Designing a minibinder against an Rrf2 family nitric oxide-sensitive repressor

The target is an Rrf2 family nitric oxide-sensitive transcriptional repressor from Alphaproteobacteria: MRLTKFTDYSLRVLMYAAMHEDRLVTIEETAEINAISRAHVKKVVMSLTRQGYLRGQRGRSGGFTLAMHPSQINLGKLIRQTEPDFRLVECLGPDNACALTPVCRLPRMMKRALAAFVAVFDAHTLADAITGKVTL

The starting design is a minibinder of 85 residues: GYEAGTLEEAIALLKKYLEDDLYLDAFEALQNARIGEYDDENDDEWMRRFQKVDDAYDELAEKYEDDEDALIKELAKAMVDAYNN

Structure prediction before any mutation:
């Protein structure tokens, strides 16, 4: 199983903003530190702002910051919003064409595995993900 | 290719969103209509075009600093051109 690029980048952008709560952070610095293209960071910031996780100043030279305290950002909720369907295999999707589905137990096993994966994040906040310090 | 109606659509979207300083939302709306919503499968193509429009904005916003009508027109052209390249 692999999280989408969008989910991975969303987590990285939020963690970076959470480490710098005392100021606005820029698209450029976020892109550099995370090794993510500027365009991807902009797309992520647009989406996270619409969802209420970020707020920012308008314009090219503007910045962004968290719209709420990191302890208020549940990771399970966040991942559900950034992962559109959590498809592990074809038989979990609406377009399932597998001929073995009526007699196959793998879909139920996969649903349980996904639920367990998400349950770990349901128990944690963004603050939990950044409790380690970055020291230069 | 692109159609004349696409340029008119891009201009209308920019007039709506540029007043709110959300020009990338205008391009996202146009791109979603043309190649589908962003996802992991179309990420490379979707982001390449998104980057081209964002780069064009940097140049055009400087060039047309005090002429919003010209900015909207030229940015709409860049938005539509992104599908050709």
């Amino acid at each position: 199983m692999r999280l989408t690029k969008f989910t991975d980048y969303s987590l990285r952008v939020l963690m970076y903003a959470a480490m710098h709560e005392d100021r606005l952070v820029t698209i450029e610095e976020t892109a550099e530190i995370n090794a993510i293209s500027r365009a991807h960071v902009k797309k992520v910031v647009m989406s996270l702002t619409r969802q209420g996780y970020l707020r920012g100043q308008r314009g090219r030279s503007g910045g962004f910051t968290l719209a709420m305290h990191p302890s208020q950002i549940n990771l399970g909720k966040l991942i559900r919003q950034t992962e559109p369907d959590f498809r592990l295999v074809e038989c979990l999707g609406p377009d399932n064409a597998c001929a073995l589905t009526p007699v196959c137990r793998l879909p139920r096993m996969m649903k349980r595995a996904l639920a367990a994966f998400v349950a770990v994040f349901d128990a944690h906040t963004l603050a939990d993900a950044i409790t380690g310090k970055v020291t230069l | 290719g692109y159609e004349a109606g696409t340029l008119e659509e891009a201009i209308a979207l920019l007039k709506k969103y540029l007043e709110d300083d959300l020009y990338l939302d205008a391009f996202e709306a146009l791109q979603n209509a043309r190649i589908g919503e962003y996802d992991d499968e179309n990420d490379d193509e979707w982001m390449r075009r998104f980057q081209k429009v964002d780069d064009a904005y940097d140049e055009l916003a400087e060039k047309y600093e005090d002429d919003e009508d010209a900015l909207i027109k030229e940015l709409a052209k860049a938005m539509v051109d992104a599908y050709n390249n």

The site is mostly helical and rich in positive charge. One stretch of the target presents R38, K42, K43 and R50, interspersed with A39, H40, V44 and M46. Near its N-terminus, the target adds T4, K5 and F6. The binder meets this surface with L24, D25 and E28 from helix 2, Y38 and D40 from the following loop, and D43, W46, M47, F50, Q51, D54 and D58 from helix 3.

Structures and outcomes alike are computed, so every verdict comes from a prediction rather than an experiment. Each step makes one substitution in the binder and is compared with the parent sequence, meaning the best design up to that point.

Step 1. The short version for M47F: much worse predicted binding. In the parent, M47 on helix 3 rests against target A39, H40 and K43. With phenylalanine there, the binder cannot be placed reliably on the target. A rigid ring may not fit a space that flexible methionine can adapt to. M47 stays.

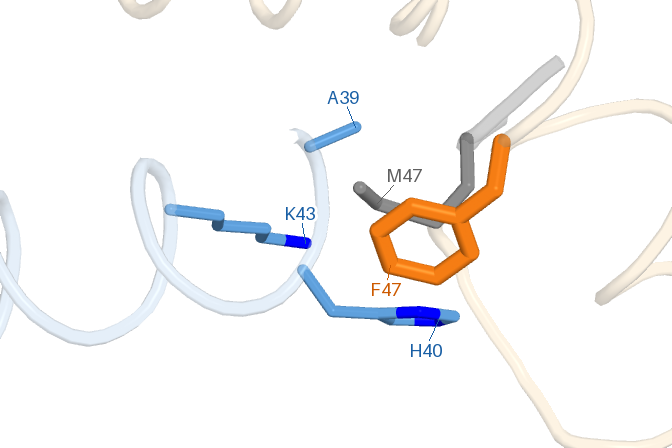
M47F beside target A39, H40 and K43, with the old side chain in gray, the new one in orange and target residues in blue. Only one of the repeated predictions is pictured each time, with dashes for its possible hydrogen bonds; a bond that most other predictions lack is treated as absent in the text.

Step 2. Relative to the parent sequence, E28I is predicted to make a poorer binder. E28 on helix 2 forms salt bridges with target K43 and R50 and touches M46. Isoleucine lies against K43 and M46 but cannot form either bridge, and binder L24 loses contact with target K42. Nonpolar contact apparently does not make up for the missing charge, and E28 is retained.

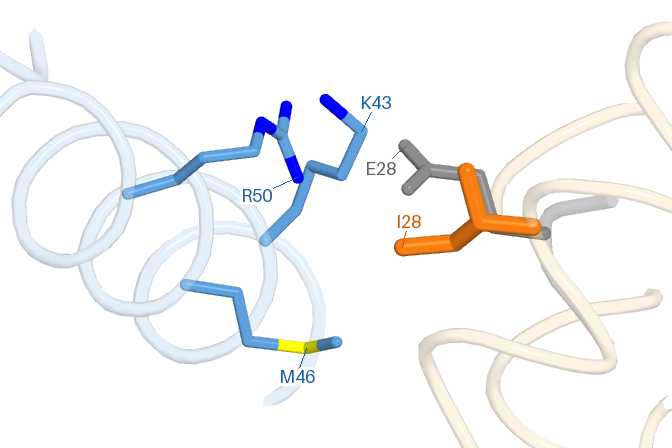
E28I with target K43, M46 and R50.

Step 3. Scoring D58E suggests essentially unchanged predicted binding. D58 on helix 3 pairs with target R38 and R60 and also leans on R60, whereas the longer glutamate pairs with target K42 instead. With several basic partners nearby, the exchange seems to be about even. The parent keeps D58.

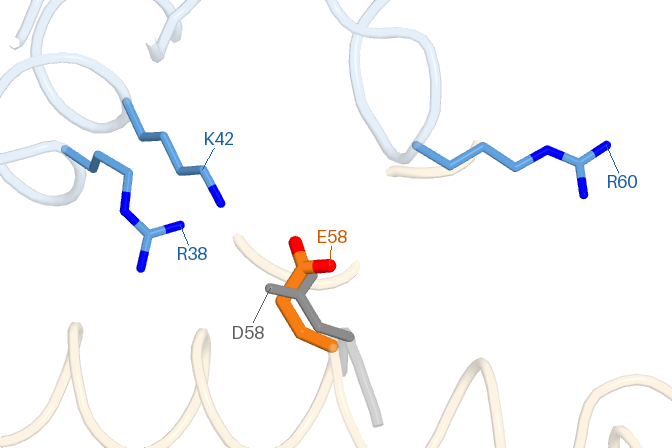
D58E with target R38, K42 and R60.

Step 4. In brief, L18I is expected to make no real difference to binding. Position 18 is on helix 1, and neither isomer makes lasting contact with the target. Binder F50 picks up a contact with target K43, to no evident benefit, and the substitution is not carried forward.

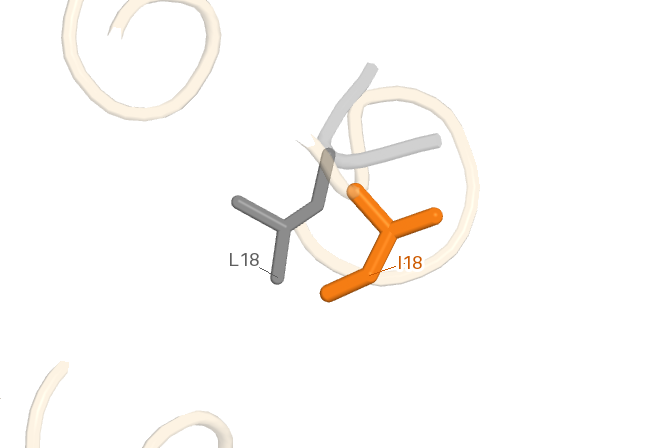
L18I, with no target residue near enough to draw.

Step 5. Compared with the parent, E28S is predicted to give a weaker binder. Serine is short and neutral, so it cannot reproduce the glutamate's salt bridges to target K43 and R50, and it offers little surface to M46. No dependable bound structure emerges, which leaves this explanation an inference from the parent's contacts.

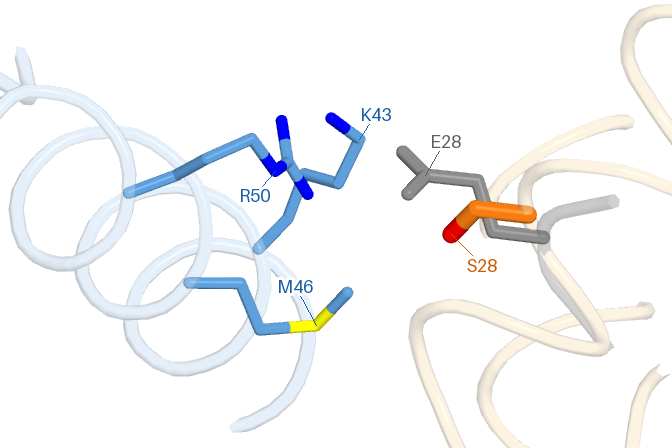
E28S with target K43, M46 and R50.

Step 6. Scoring E28Q suggests poorer modelled binding, and the position of the binder is again uncertain. Glutamine has nearly the size and shape of glutamate but lacks its charge. The comparison therefore points to attraction to target K43 and R50 as the main contribution of E28, which remains in place.

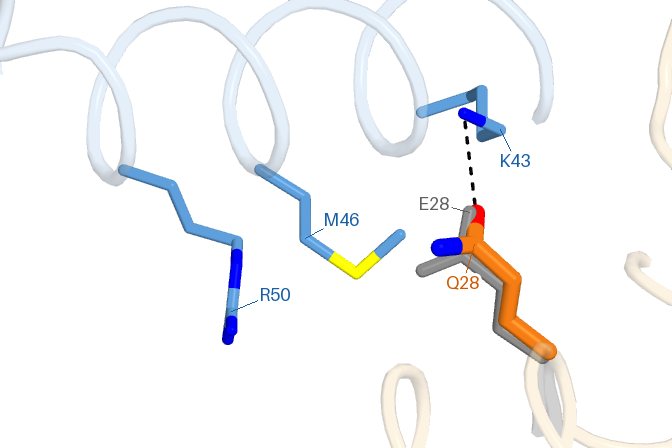
E28Q with target K43, M46 and R50.

Step 7. The computed verdict on W46F: likely worse binding. Both rings sit against target K43 from helix 3, and the variant even adds a contact between binder D25 and target M46. The contacts thus do not explain the loss. The larger indole may cover the lysine better or support the binder's own fold. W46 is kept.

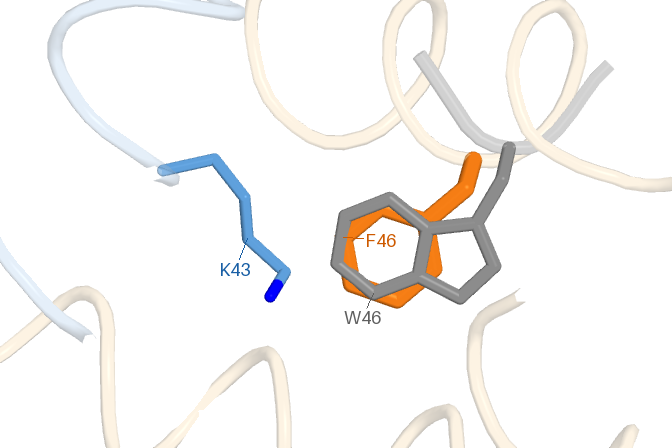
W46F with target K43.

Step 8. Relative to the parent, D54T is predicted to make a better binder. D54 on helix 3 both touches target K42 and forms a salt bridge with it, while threonine keeps only the touch. Elsewhere, binder D40 gains packing against target K5, and target K43 gains a contact with binder F50 while losing one with M47. The helix may settle more favorably, although the cause is unclear. Evidently a salt bridge can be expendable. T54 joins the parent sequence.

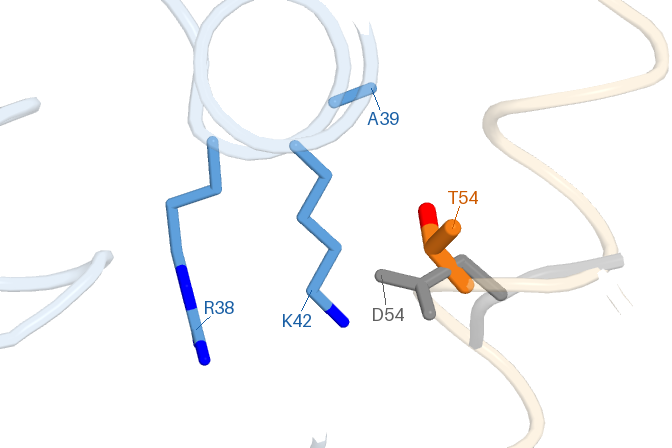
D54T with target R38, A39 and K42.

Step 9. Scoring F50I suggests far poorer predicted binding. In the current parent, the ring of F50 on helix 3 lies across target A39, K42, K43 and M46. The isoleucine variant yields no trustworthy complex. A smaller, beta-branched side chain probably cannot span this patch, so F50 stays.

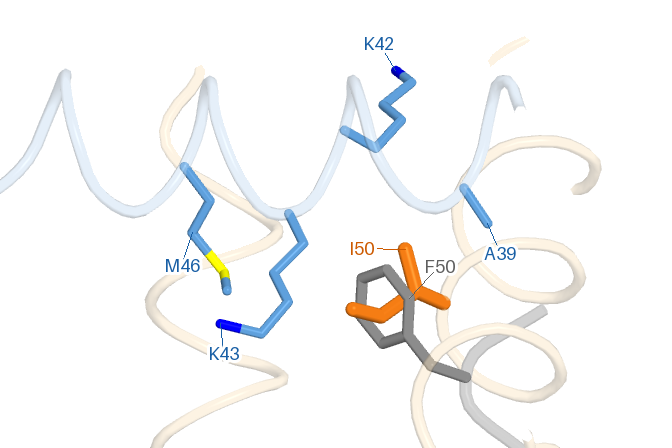
F50I with target A39, K42, K43 and M46.

Step 10. The short version for L24Y: binding is predicted to be weaker. Leucine and tyrosine both reach target M46 from helix 2. Binder D55 gains a salt bridge to target R38, but binder E28 no longer lies against target K43. The bulkier ring may shift helix 2 unfavorably, and the parent keeps L24.

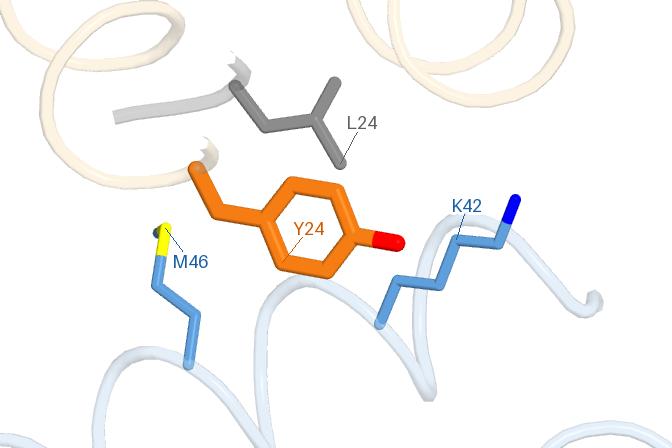
L24Y with target K42 and M46.

Step 11. Set against the parent, M47E is expected to make a much poorer binder. Methionine here contacts target A39 and H40, while the glutamate variant has no reliable placement. The target is basic overall, but this spot seems to call for nonpolar packing, and stripping water from a carboxylate is costly.

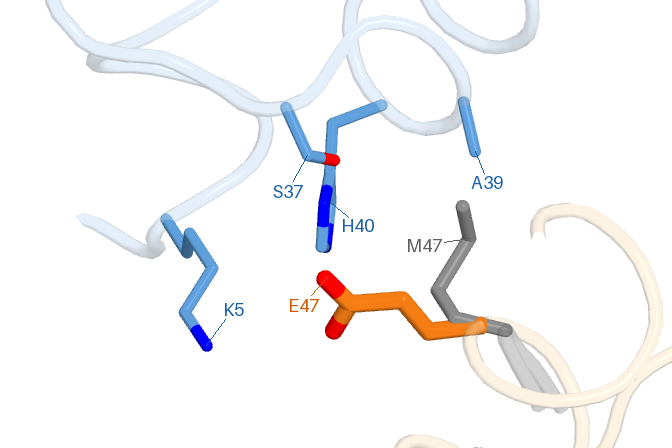
M47E, overlaid on the parent's pose, with target K5, S37, A39 and H40.

Step 12. Scoring Y38D points to a large loss of predicted binding. Y38 extends from the binder's loop to target F6 and K43. Aspartate could in principle pair with the lysine, yet no convincing complex is found. Losing the ring that meets F6 is a plausible cause, and the substitution is dropped.

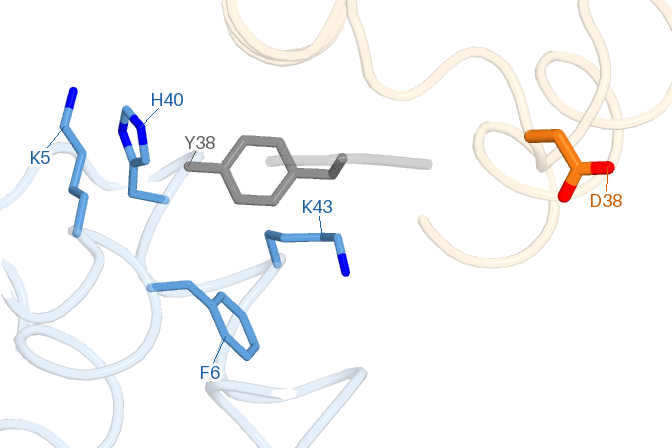
Y38D, overlaid on the parent's pose, with target K5, F6, H40 and K43.

Step 13. In short, F50V is expected to bind far worse. Valine has even less reach than isoleucine toward target A39, K42, K43 and M46, and the bound arrangement is again unresolved. Both results suggest a need for a broad side chain, though beta-branching may also unsettle helix 3.

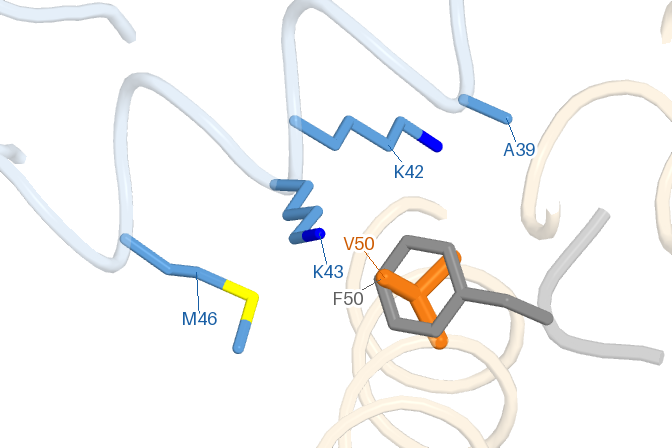
F50V with target A39, K42, K43 and M46.

Step 14. Relative to the parent, M47L makes a much weaker predicted binder. Leucine is usually a mild replacement for methionine, but this variant cannot be positioned with confidence. Taken with phenylalanine and glutamate, it suggests that the space by target A39 and H40 needs a side chain that is slender and flexible as well as nonpolar.

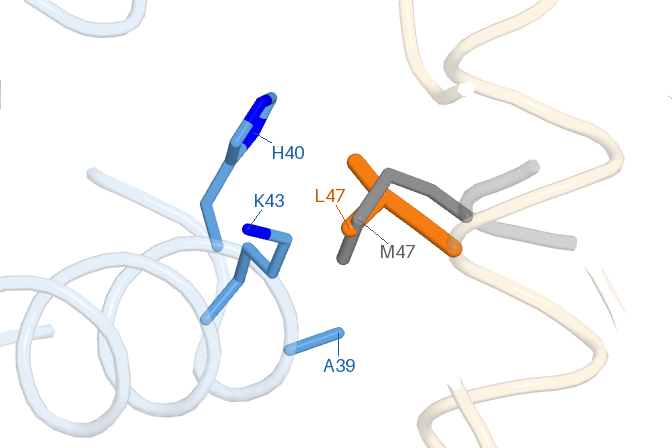
M47L with target A39, H40 and K43.

Step 15. Scoring D43G suggests much poorer modelled binding. D43, early in helix 3, lies against target K5, forms a salt bridge with it and hydrogen bonds to target H40. Glycine has no side chain for these roles and may also loosen the helix. Either effect could explain why no well-defined complex appears. D43 is retained.

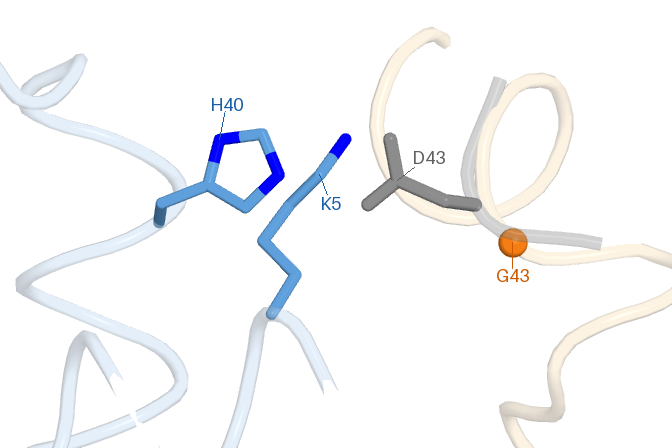
D43G, overlaid on the parent's pose, with target K5 and H40.

Step 16. The verdict on E28Q, now in the parent carrying T54: worse predicted binding. This time the contacts can be compared directly. Glutamate rests on target K43 and forms salt bridges with K43 and R50, whereas glutamine manages only a hydrogen bond to K43. This supports the inference that position 28 needs its charge.

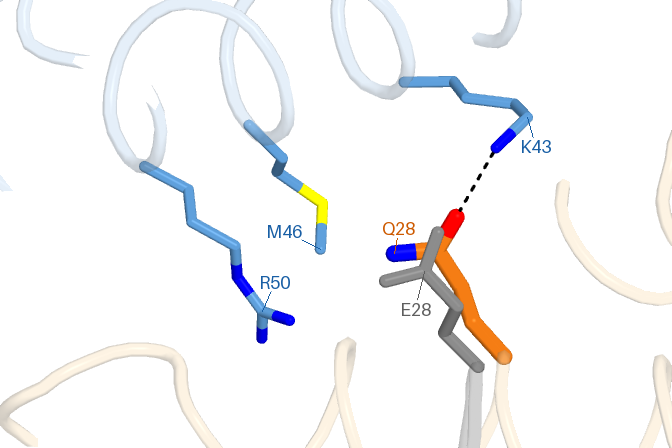
E28Q with target K43, M46 and R50 drawn alongside.

Step 17. Compared with the parent, Y38W is predicted to make a stronger binder. Tryptophan keeps the tyrosine's contacts with target F6 and K43 and adds K5, H40 and V44. Binder M47 also regains its contact with target K43. The larger ring appears to fill the space between the target's N-terminal segment and the helix bearing H40 more completely, a reading that also fits the loss with aspartate. W38 is carried forward with T54.

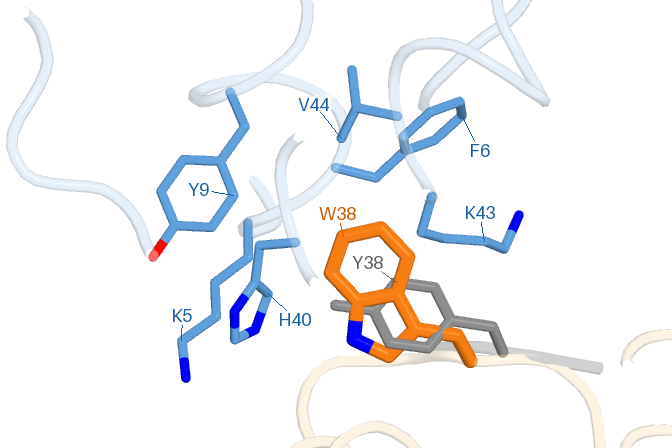
Y38W with target K5, F6, Y9, H40, K43 and V44.

Step 18. Scoring Q31L suggests better predicted binding. Neither glutamine nor leucine at this helix 2 position holds a steady contact with the target, so direct contacts do not explain the gain. Binder E28 gains a contact with target M46, while binder F50 loses one with target A39. Leucine may act indirectly by stabilizing the helix or adjusting its packing. L31 is kept.

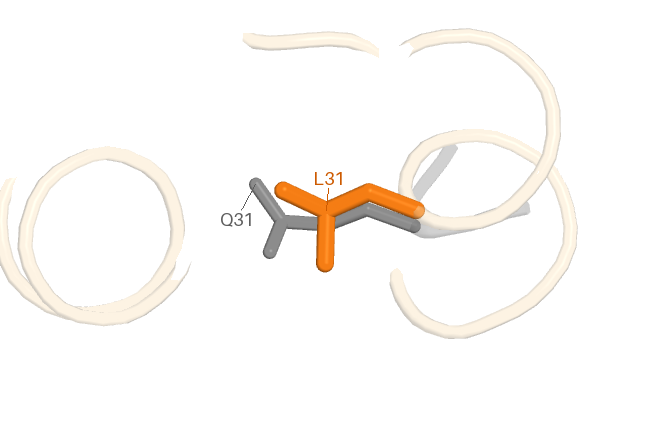
Q31L, with no target residue near enough to draw.

The best design combines Q31L, Y38W and D54T. It is predicted to bind far better than the starting design, and its interface is modelled with confidence.

Its sequence is: GYEAGTLEEAIALLKKYLEDDLYLDAFEALLNARIGEWDDENDDEWMRRFQKVTDAYDELAEKYEDDEDALIKELAKAMVDAYNN

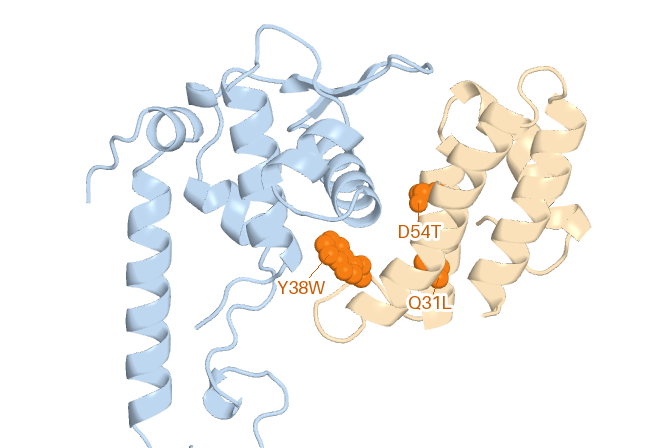
The whole final complex, with the target in pale blue, the binder in pale orange and the side chains that differ from the start as orange spheres.

What does this target want from a binder? The predictions favor a closely fitted nonpolar center: a large aromatic at binder position 38, with tryptophan the best of those tried, along with W46, M47 and F50. All four touch target K43, a reminder that lysine offers a hydrocarbon chain as well as a charge. Leucine is preferred to tyrosine at position 24, beside target M46.

Around that center, the predictions favor acids in particular places, namely E28 facing target K43 and R50, and D43 facing target K5 and H40. Binder D25, D40 and Q51 also make contacts, but their importance is untested. Position 58 accepts either acid. Threonine is favored over aspartate at 54 and leucine over glutamine at 31, although neither makes steady contact with the target in the final complex.

The predictions argue against neutralizing E28, putting glycine at 43, shrinking the aromatics at 38, 46 or 50, and exchanging M47 even for another hydrophobic residue. They also argue against putting acids at packing positions such as 38 and 47 simply because the target's surface is positive.